# A minibinder against a Xanthomonadales KTSC domain

The target was a KTSC domain-containing protein from Xanthomonadales, with this sequence: MITPSIPLKPVQSSQIAAIGHDPATSRMAIRFADKAGKRGALYHYSGVSADVFAALAGAESVGSHFYRHIKPHADLYPYTRIDETTATQATAAGQA

Its site combined helical residues (G63, S64, F66, Y67, R68), strand residues (F32, A33, Y43, Y45, Y79) and loops (S14, Q15, D34 to G37, K71).

The 64-residue binder began as: MSRFERLLRRFRKFLPRIERILEEAEDPMELYDYMKELEKEVDFEDFDDFFDFFWEMWRRWRRR

Predicted complex (target, then binder):
């Protein structure tokens, strides 16, 4: 296990379920809301300073702020989708 | 007549593609990327407003 998990806090957003920040590594975790019956995807962003995270966390709409100011700038904030296979593999065995 | 109805009238020939996006997107990141690709062919005047509508449609969209 090379990448430690980042604790998530729920947010009041129809689009985003939870966000979290690790200031020591400048990483942000973001879990998206899912419709019904599906787990939302988890992503980790790099290069997210405390100021950037605070602006997102304090925004009137966390979802709109993310799609306007963070998502379009993958050069500034590279991201990786986190493979939740350890939990998902156990429940989704045999599923394609 | 609402602004949304004007956009739908302009986008009528793209409606099948919009339905496909609503069916195929599995998370909001995919939805955003598909809508950005569509924006290259359709002038959305205000993408952020349209994406909020599209997100709400996507949330209510049920797979058939």
């Amino acid at each position: 296990m090379i990448t430690p998990s980042i604790p998530l806090k729920p947010v009041q957003s129809s689009q985003i379920a939870a966000i979290g920040h690790d200031p020591a590594t400048s990483r942000m975790a973001i879990r998206f809301a899912d419709k019904a019956g599906k787990r939302g995807a988890l992503y980790h962003y790099s290069g997210v300073s405390a100021d950037v995270f605070a602006a997102l966390a304090g925004a009137e709409s966390v979802g709109s702020h993310f799609y306007r100011h963070i998502k379009p700038h993958a050069d500034l904030y590279p991201y990786t989708r986190i493979d939740e296979t350890t939990a998902t593999q156990a429940t989704a065995a045999g599923q394609a | 007549m609402s602004r949304f109805e004007r956009l739908l009238r302009r986008f009528r020939k793209f409606l099948p593609r919009i339905e496909r996006i609503l069916e195929e997107a599995e998370d909001p990141m995919e939805l955003y990327d598909y809508m950005k690709e569509l924006e290259k062919e359709v002038d959305f005047e205000d993408f952020d407003d349209f994406f909020d509508f599209f997100w709400e449609m996507w949330r209510r969209w049920r797979r058939r």

All structures and binding outcomes described here were computed, not measured. Each mutant was made from the current lead, initially the starting design, and compared with it.

## Helix 2 and the target's aromatic patch

P28F+F51Y was predicted to bind worse. Binder P28, in helix 2, had rested on target F32, and F51, in helix 3, on target Y67. The mutant could not be placed reliably, leaving the responsible swap unknown.

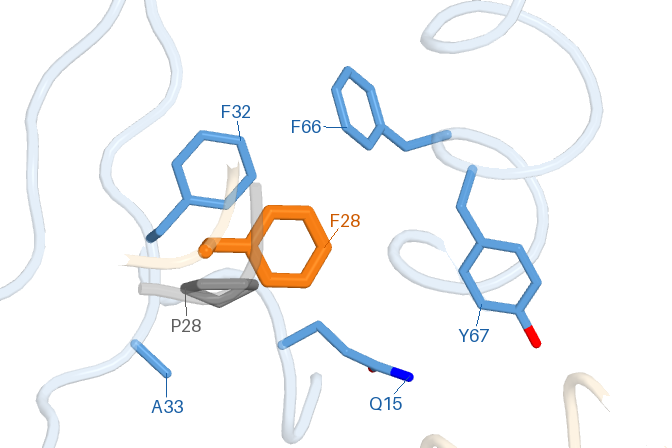
P28F near target Q15, F32 and Y67, with the old side chain gray, the new one orange and target residues blue. These views use one predicted model apiece and draw its polar contacts as dashes; some don't hold up in repeat predictions, and the text doesn't count them.

D27R+M29D was also a poorer predicted binder. The binder's loop residue D27 had hydrogen-bonded to target Y43, while M29 nestled among target F32, Y43, F66, K71 and Y79. No dependable pose emerged, perhaps because a charged aspartate suited this largely aromatic pocket poorly.

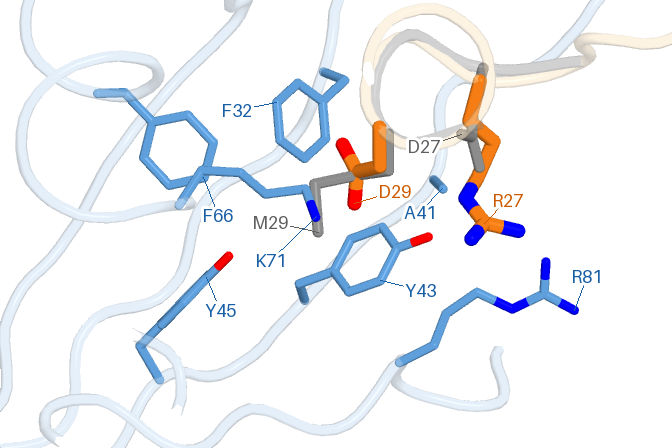
D27R+M29D laid onto the earlier pose, beside target F32, Y43 and F66.

With K36A+W55M, predicted affinity rose sharply, and the mutant became the current lead. Binder K36 had lacked a stable contact, whereas A36 lay against target Y67 and hydrogen-bonded to it through the backbone. M55, in helix 3, kept the tryptophan's contact with target Q15 but not S14. The pose shifted, and the backbone of binder L22, E23 and A25, around the end of helix 1, now bonded to target K35. Smaller side chains may have allowed a closer fit, though neither swap was tested alone.

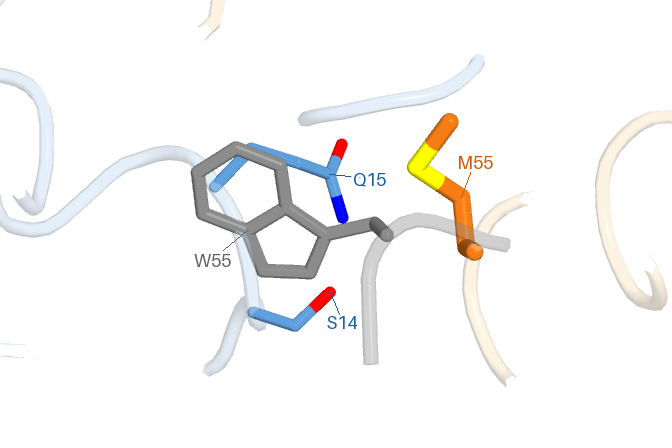
W55M near target S14 and Q15, with the old binder laid onto the new pose.

M29D+M35F+E39T was expected to be a much weaker binder. Besides altering the pocket-filling methionine, it changed binder M35, which touched target Y67, and E39, which hydrogen-bonded to Y67 and formed a salt bridge with target R68. With much of the helix 2 face disturbed, the pose was uncertain.

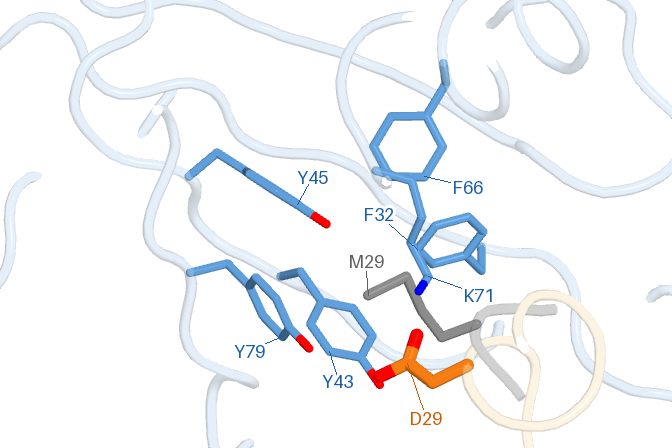
M29D laid onto the earlier pose, among target F32, Y43, Y45, F66 and Y79.

## The loop and the flanking contacts

Predicted affinity fell with E26Q+F47M. Binder position 26, in the loop, merely traded a glancing contact with target K35 for one with R81. In helix 3, M47 touched target Y67 and R68 but lacked the backbone hydrogen bond that F47 had made to R68. The binder's backbone bonds to target K35 also disappeared, apparently outweighing gains elsewhere.

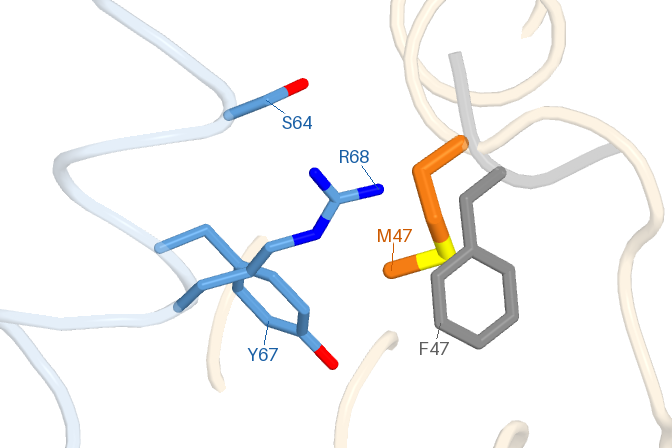
F47M near target S64, Y67 and R68, with the old binder laid onto the new pose.

E26D+P28R was predicted to bind far worse. Binder D26 made no lasting contact. R28 stayed against target F32 and added hydrogen bonds to the backbone of target Q15 and A33, but the bonds to target K35 were lost again. New polar contacts were seemingly no substitute for that anchor.

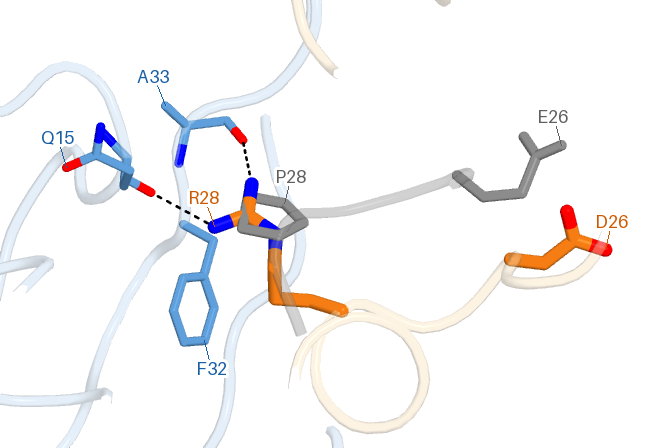
E26D+P28R with target Q15, F32 and A33.

E23N+Y32G was a much poorer predicted binder. Binder N23 lost the backbone bond to target K35. Binder Y32 had hydrogen-bonded to target Q15 and spanned F66, Y67 and K71, whereas glycine only grazed the last two. Binder A36 and E39 also lost their bonds to target Y67. Removing the ring probably hollowed out the interface, and glycine tends to loosen helices.

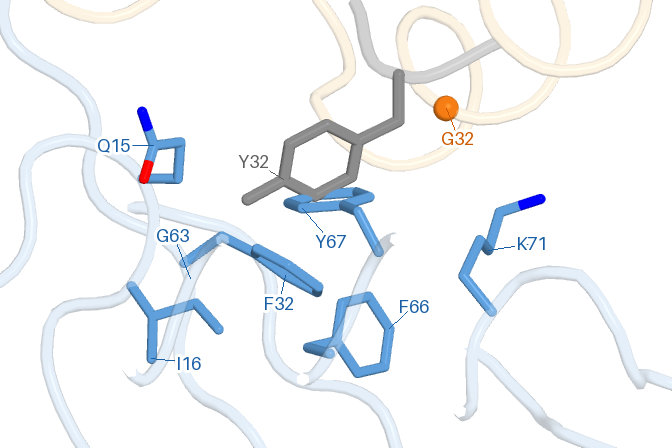
Y32G facing target Q15, F66, Y67 and K71.

For M29D+E39T+F51W, predicted affinity dropped steeply. Binder F51 had lain against target S64 and Y67, but the mutant had no trustworthy pose in which to judge the larger ring. Every mutant carrying M29D shared this problem, suggesting that the pocket rejected aspartate, although other swaps always accompanied it.

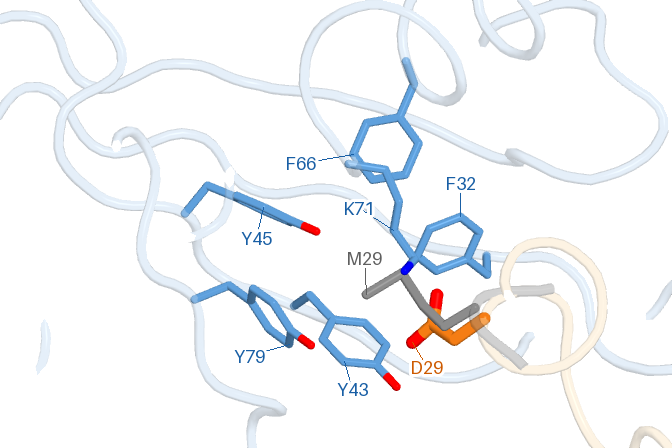
M29D laid onto the earlier pose, with target F32, Y43, F66 and Y79.

E26Q+F51N was expected to be a far weaker binder. Binder Q26 had no regular partner. N51 hydrogen-bonded to target S64 but gave up the ring contact with Y67, and binder Y32 lost its bond to target Q15. A small polar group probably could not replace the aromatic surface.

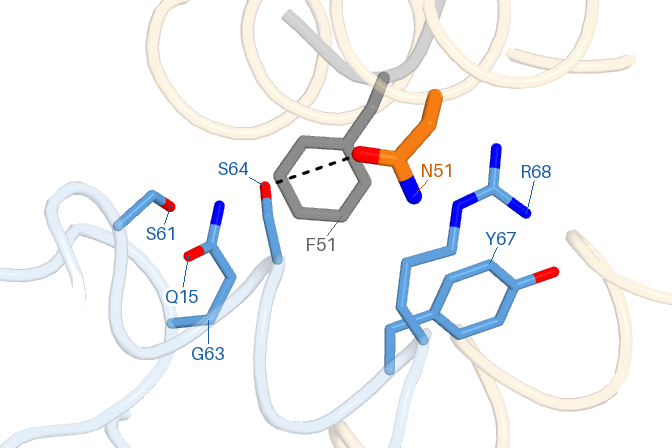
F51N near target Q15, S64 and Y67.

D33T+M35I+R62K was predicted to bind worse. Binder T33 reduced a salt bridge with target K71 to a hydrogen bond, while I35 still touched target Y67. Near the end of helix 3, K62 leaned on target K35 but lacked the arginine's bond to the S14 backbone. Either weakened polar link could have mattered.

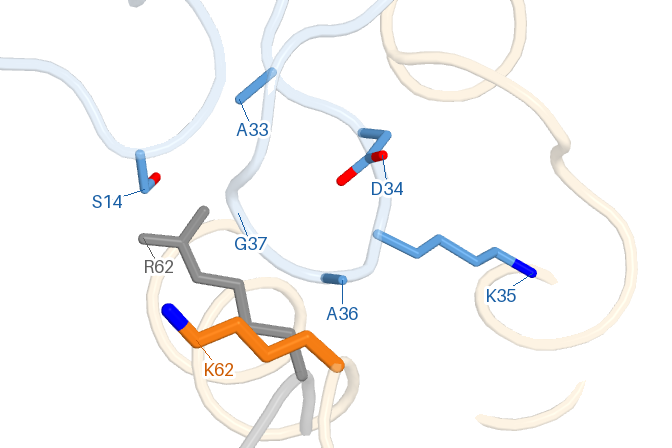
R62K beside target S14, K35 and G37.

## Helix 3 and the surface around target Q15

P28I+F51Y+R63A was a better predicted binder and became the current lead. Binder I28 kept the contact with target F32, and position 63 touched nothing consistently before or after. Y51 preserved the ring contacts with target S64 and Y67 while adding hydrogen bonds to Q15 and the backbone of G63 and S64. Binder Y32 switched its bond from target Q15 to the G63 backbone. The new hydroxyl was a plausible contributor, but F51Y had fared worse alongside P28F in the starting design, so context apparently mattered.

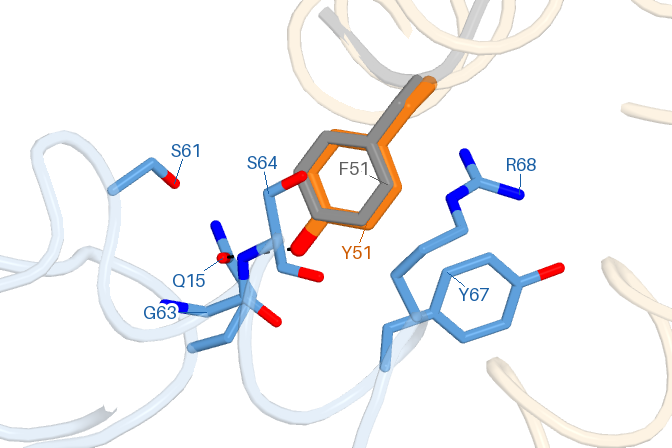
F51Y among target Q15, G63, S64 and Y67.

Predicted affinity fell considerably with Y32H+D48H. Binder H32 still touched target F66, Y67 and K71, but bonded to Q15 instead of the G63 backbone. Position 48 only brushed target R68 with either side chain. The backbone bonds from binder L22, E23 and A25 to target K35 vanished, perhaps because the smaller ring seated the binder differently.

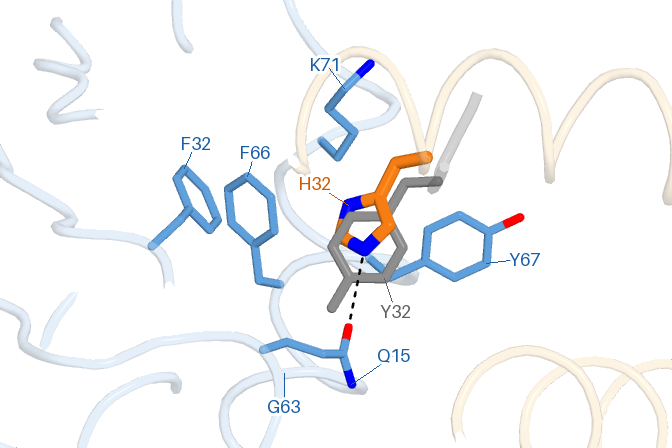
Y32H with target Q15, G63, F66 and Y67.

D48E+W58F was expected to be a stronger binder and took over as the current lead. Binder E48 only skimmed target S64 and R68. F58 retained contact with target K35 but lost the tryptophan's hydrogen bond to its backbone and the contacts with S14 and Q15. Meanwhile binder I28 reached target Q15, Y32 bonded to it again, and R59 met target S14. The smaller ring may have let its neighbours settle, though the contacts did not clearly explain the gain.

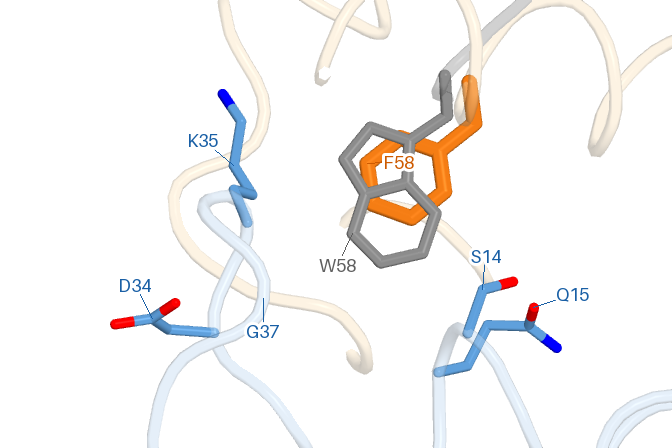
W58F near target S14, Q15 and K35.

## Target Y67, R68 and their surroundings

E39N+F47I was predicted to bind much worse. Binder N39 kept a hydrogen bond to target Y67 but, being shorter and neutral, lost its close fit against the ring and the salt bridge to R68. I47 no longer held target R68 either. A new salt bridge from binder E48 to that arginine apparently did not compensate.

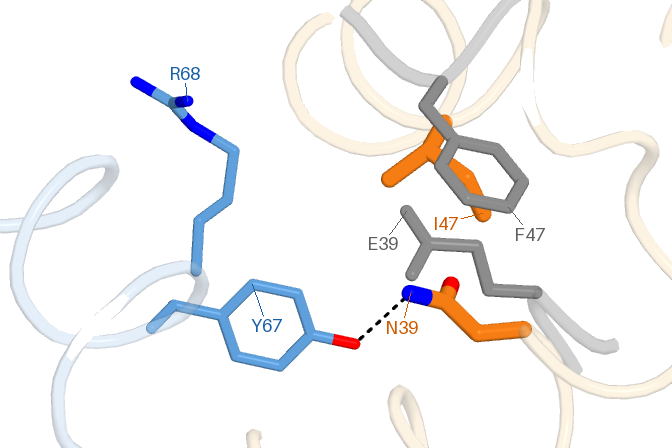
E39N+F47I beside target Y67 and R68.

F47G+E48L was a poorer predicted binder. Binder G47 lost the backbone bond to target R68 and scarcely reached it. L48 settled against the arginine instead, perhaps replacing only part of what the phenylalanine had supplied.

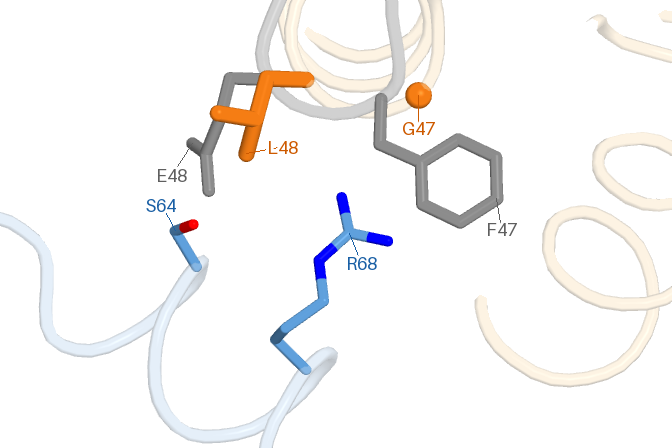
F47G+E48L near target S64 and R68.

With I28L+E39D+E48D, predicted affinity fell sharply. Binder L28 preserved the contacts with target Q15 and F32, and D48 formed a salt bridge with target R68. D39, however, lost its own bridge and only grazed target Y67, while binder A36 no longer rested on that ring. Charge at position 39 seemed insufficient without glutamate's reach.

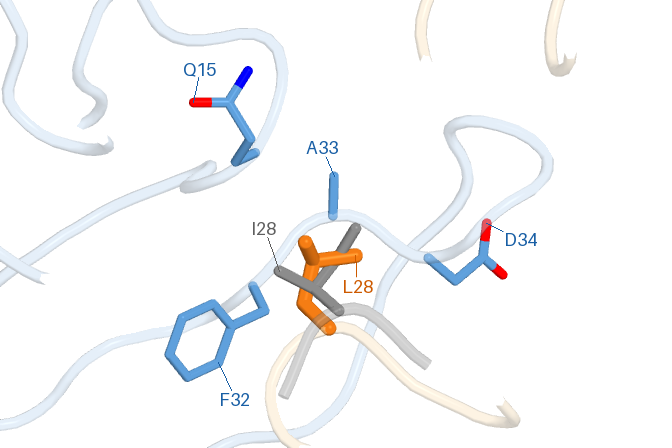
I28L with target Q15, F32 and A33.

A25E+A36I was expected to be a much weaker binder. Binder I36 kept its hold on target Y67 and extended to K71 and P72, but E25 lost its backbone bond to target K35, as did L22 and E23. Added bulk at either position may have displaced this anchor.

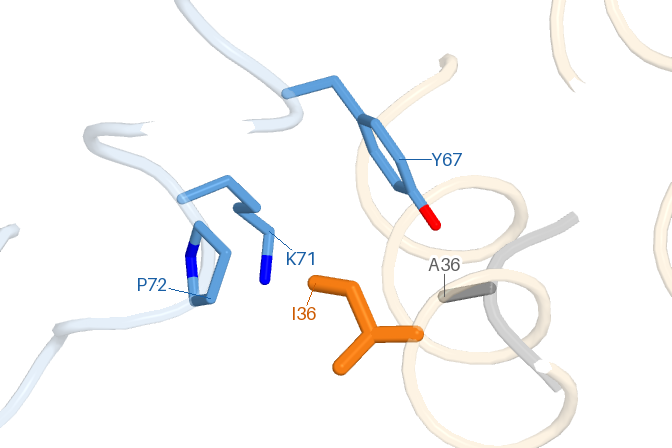
A36I against target Y67, K71 and P72.

E39D+Y51F was a far poorer predicted binder. Binder D39 hydrogen-bonded to target Y67 but again missed R68. F51 still lay against target G63, S64 and Y67, but without a hydroxyl it lost the bonds to Q15 and the G63 and S64 backbone. Both swaps removed polar links, so their effects could not be separated.

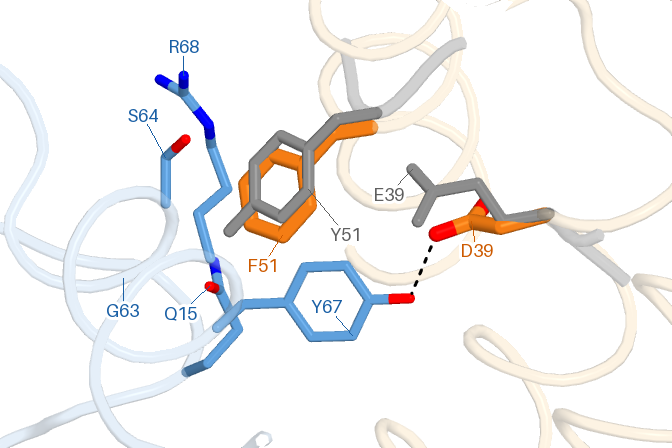
E39D+Y51F with target Q15, S64, Y67 and R68.

E48W+F58Q was predicted to bind far worse. Binder W48 leaned on target S64, but Q58 hardly met target K35, and binder W61 lost that contact too. The bonds from binder Y32 to target Q15 and from R62 to the D34 backbone also broke. The lysine's aliphatic stem probably favored an aromatic neighbour.

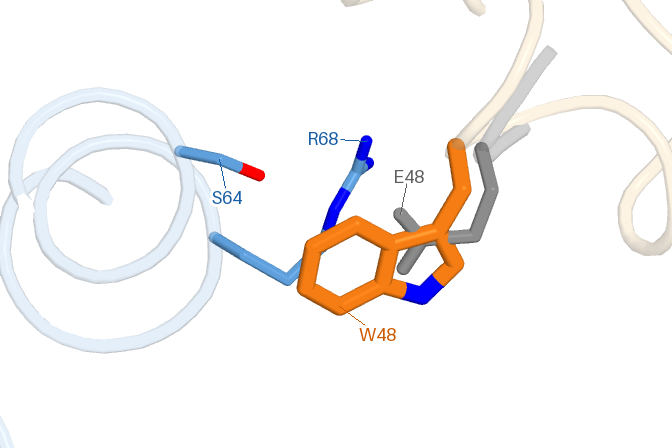
E48W near target S64 and R68.

## The interface as a whole

The best design carried P28I+K36A+D48E+F51Y+W55M+W58F+R63A. It had a confidently modelled interface and was predicted to bind far better than the starting design: MSRFERLLRRFRKFLPRIERILEEAEDIMELYDYMAELEKEVDFEDFEDFYDFFMEMFRRWRAR

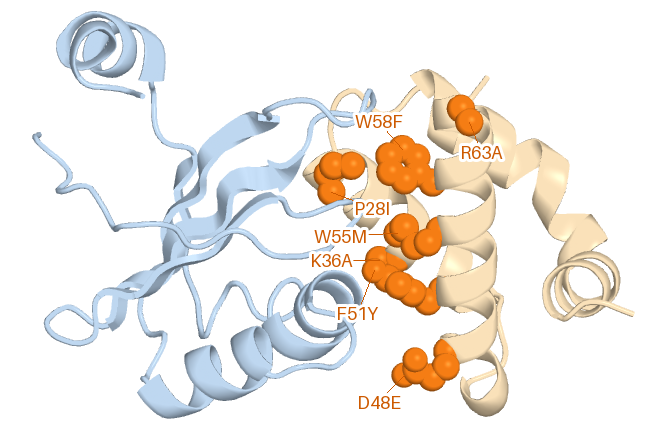
The final complex, with the target pale blue, the binder pale orange and side chains that differ from the start as orange spheres.

Although swaps were only tested in combination, the predictions favored a hydrophobic core on binder helix 2: M29 in the target's aromatic pocket, I28 on target F32, and Y32 across target Q15, F66 and Y67. Around target Y67 and R68, they favored a small binder residue at 36, a long acidic E39, an aromatic F47, and Y51, whose hydroxyl bonded to target Q15 and nearby backbone. At the edges, binder D33 paired with target K71, M55 covered target Q15, F58 flanked target K35, and R62 bonded to the target's loop backbone.

The predictions argued against aspartate at binder position 29, smaller side chains at 32 or 39, and replacing the rings at 47, 51 or 58 with nonaromatic residues. They also disfavored changes that pulled the backbone of binder L22, E23 and A25 away from target K35, even when new contacts formed elsewhere.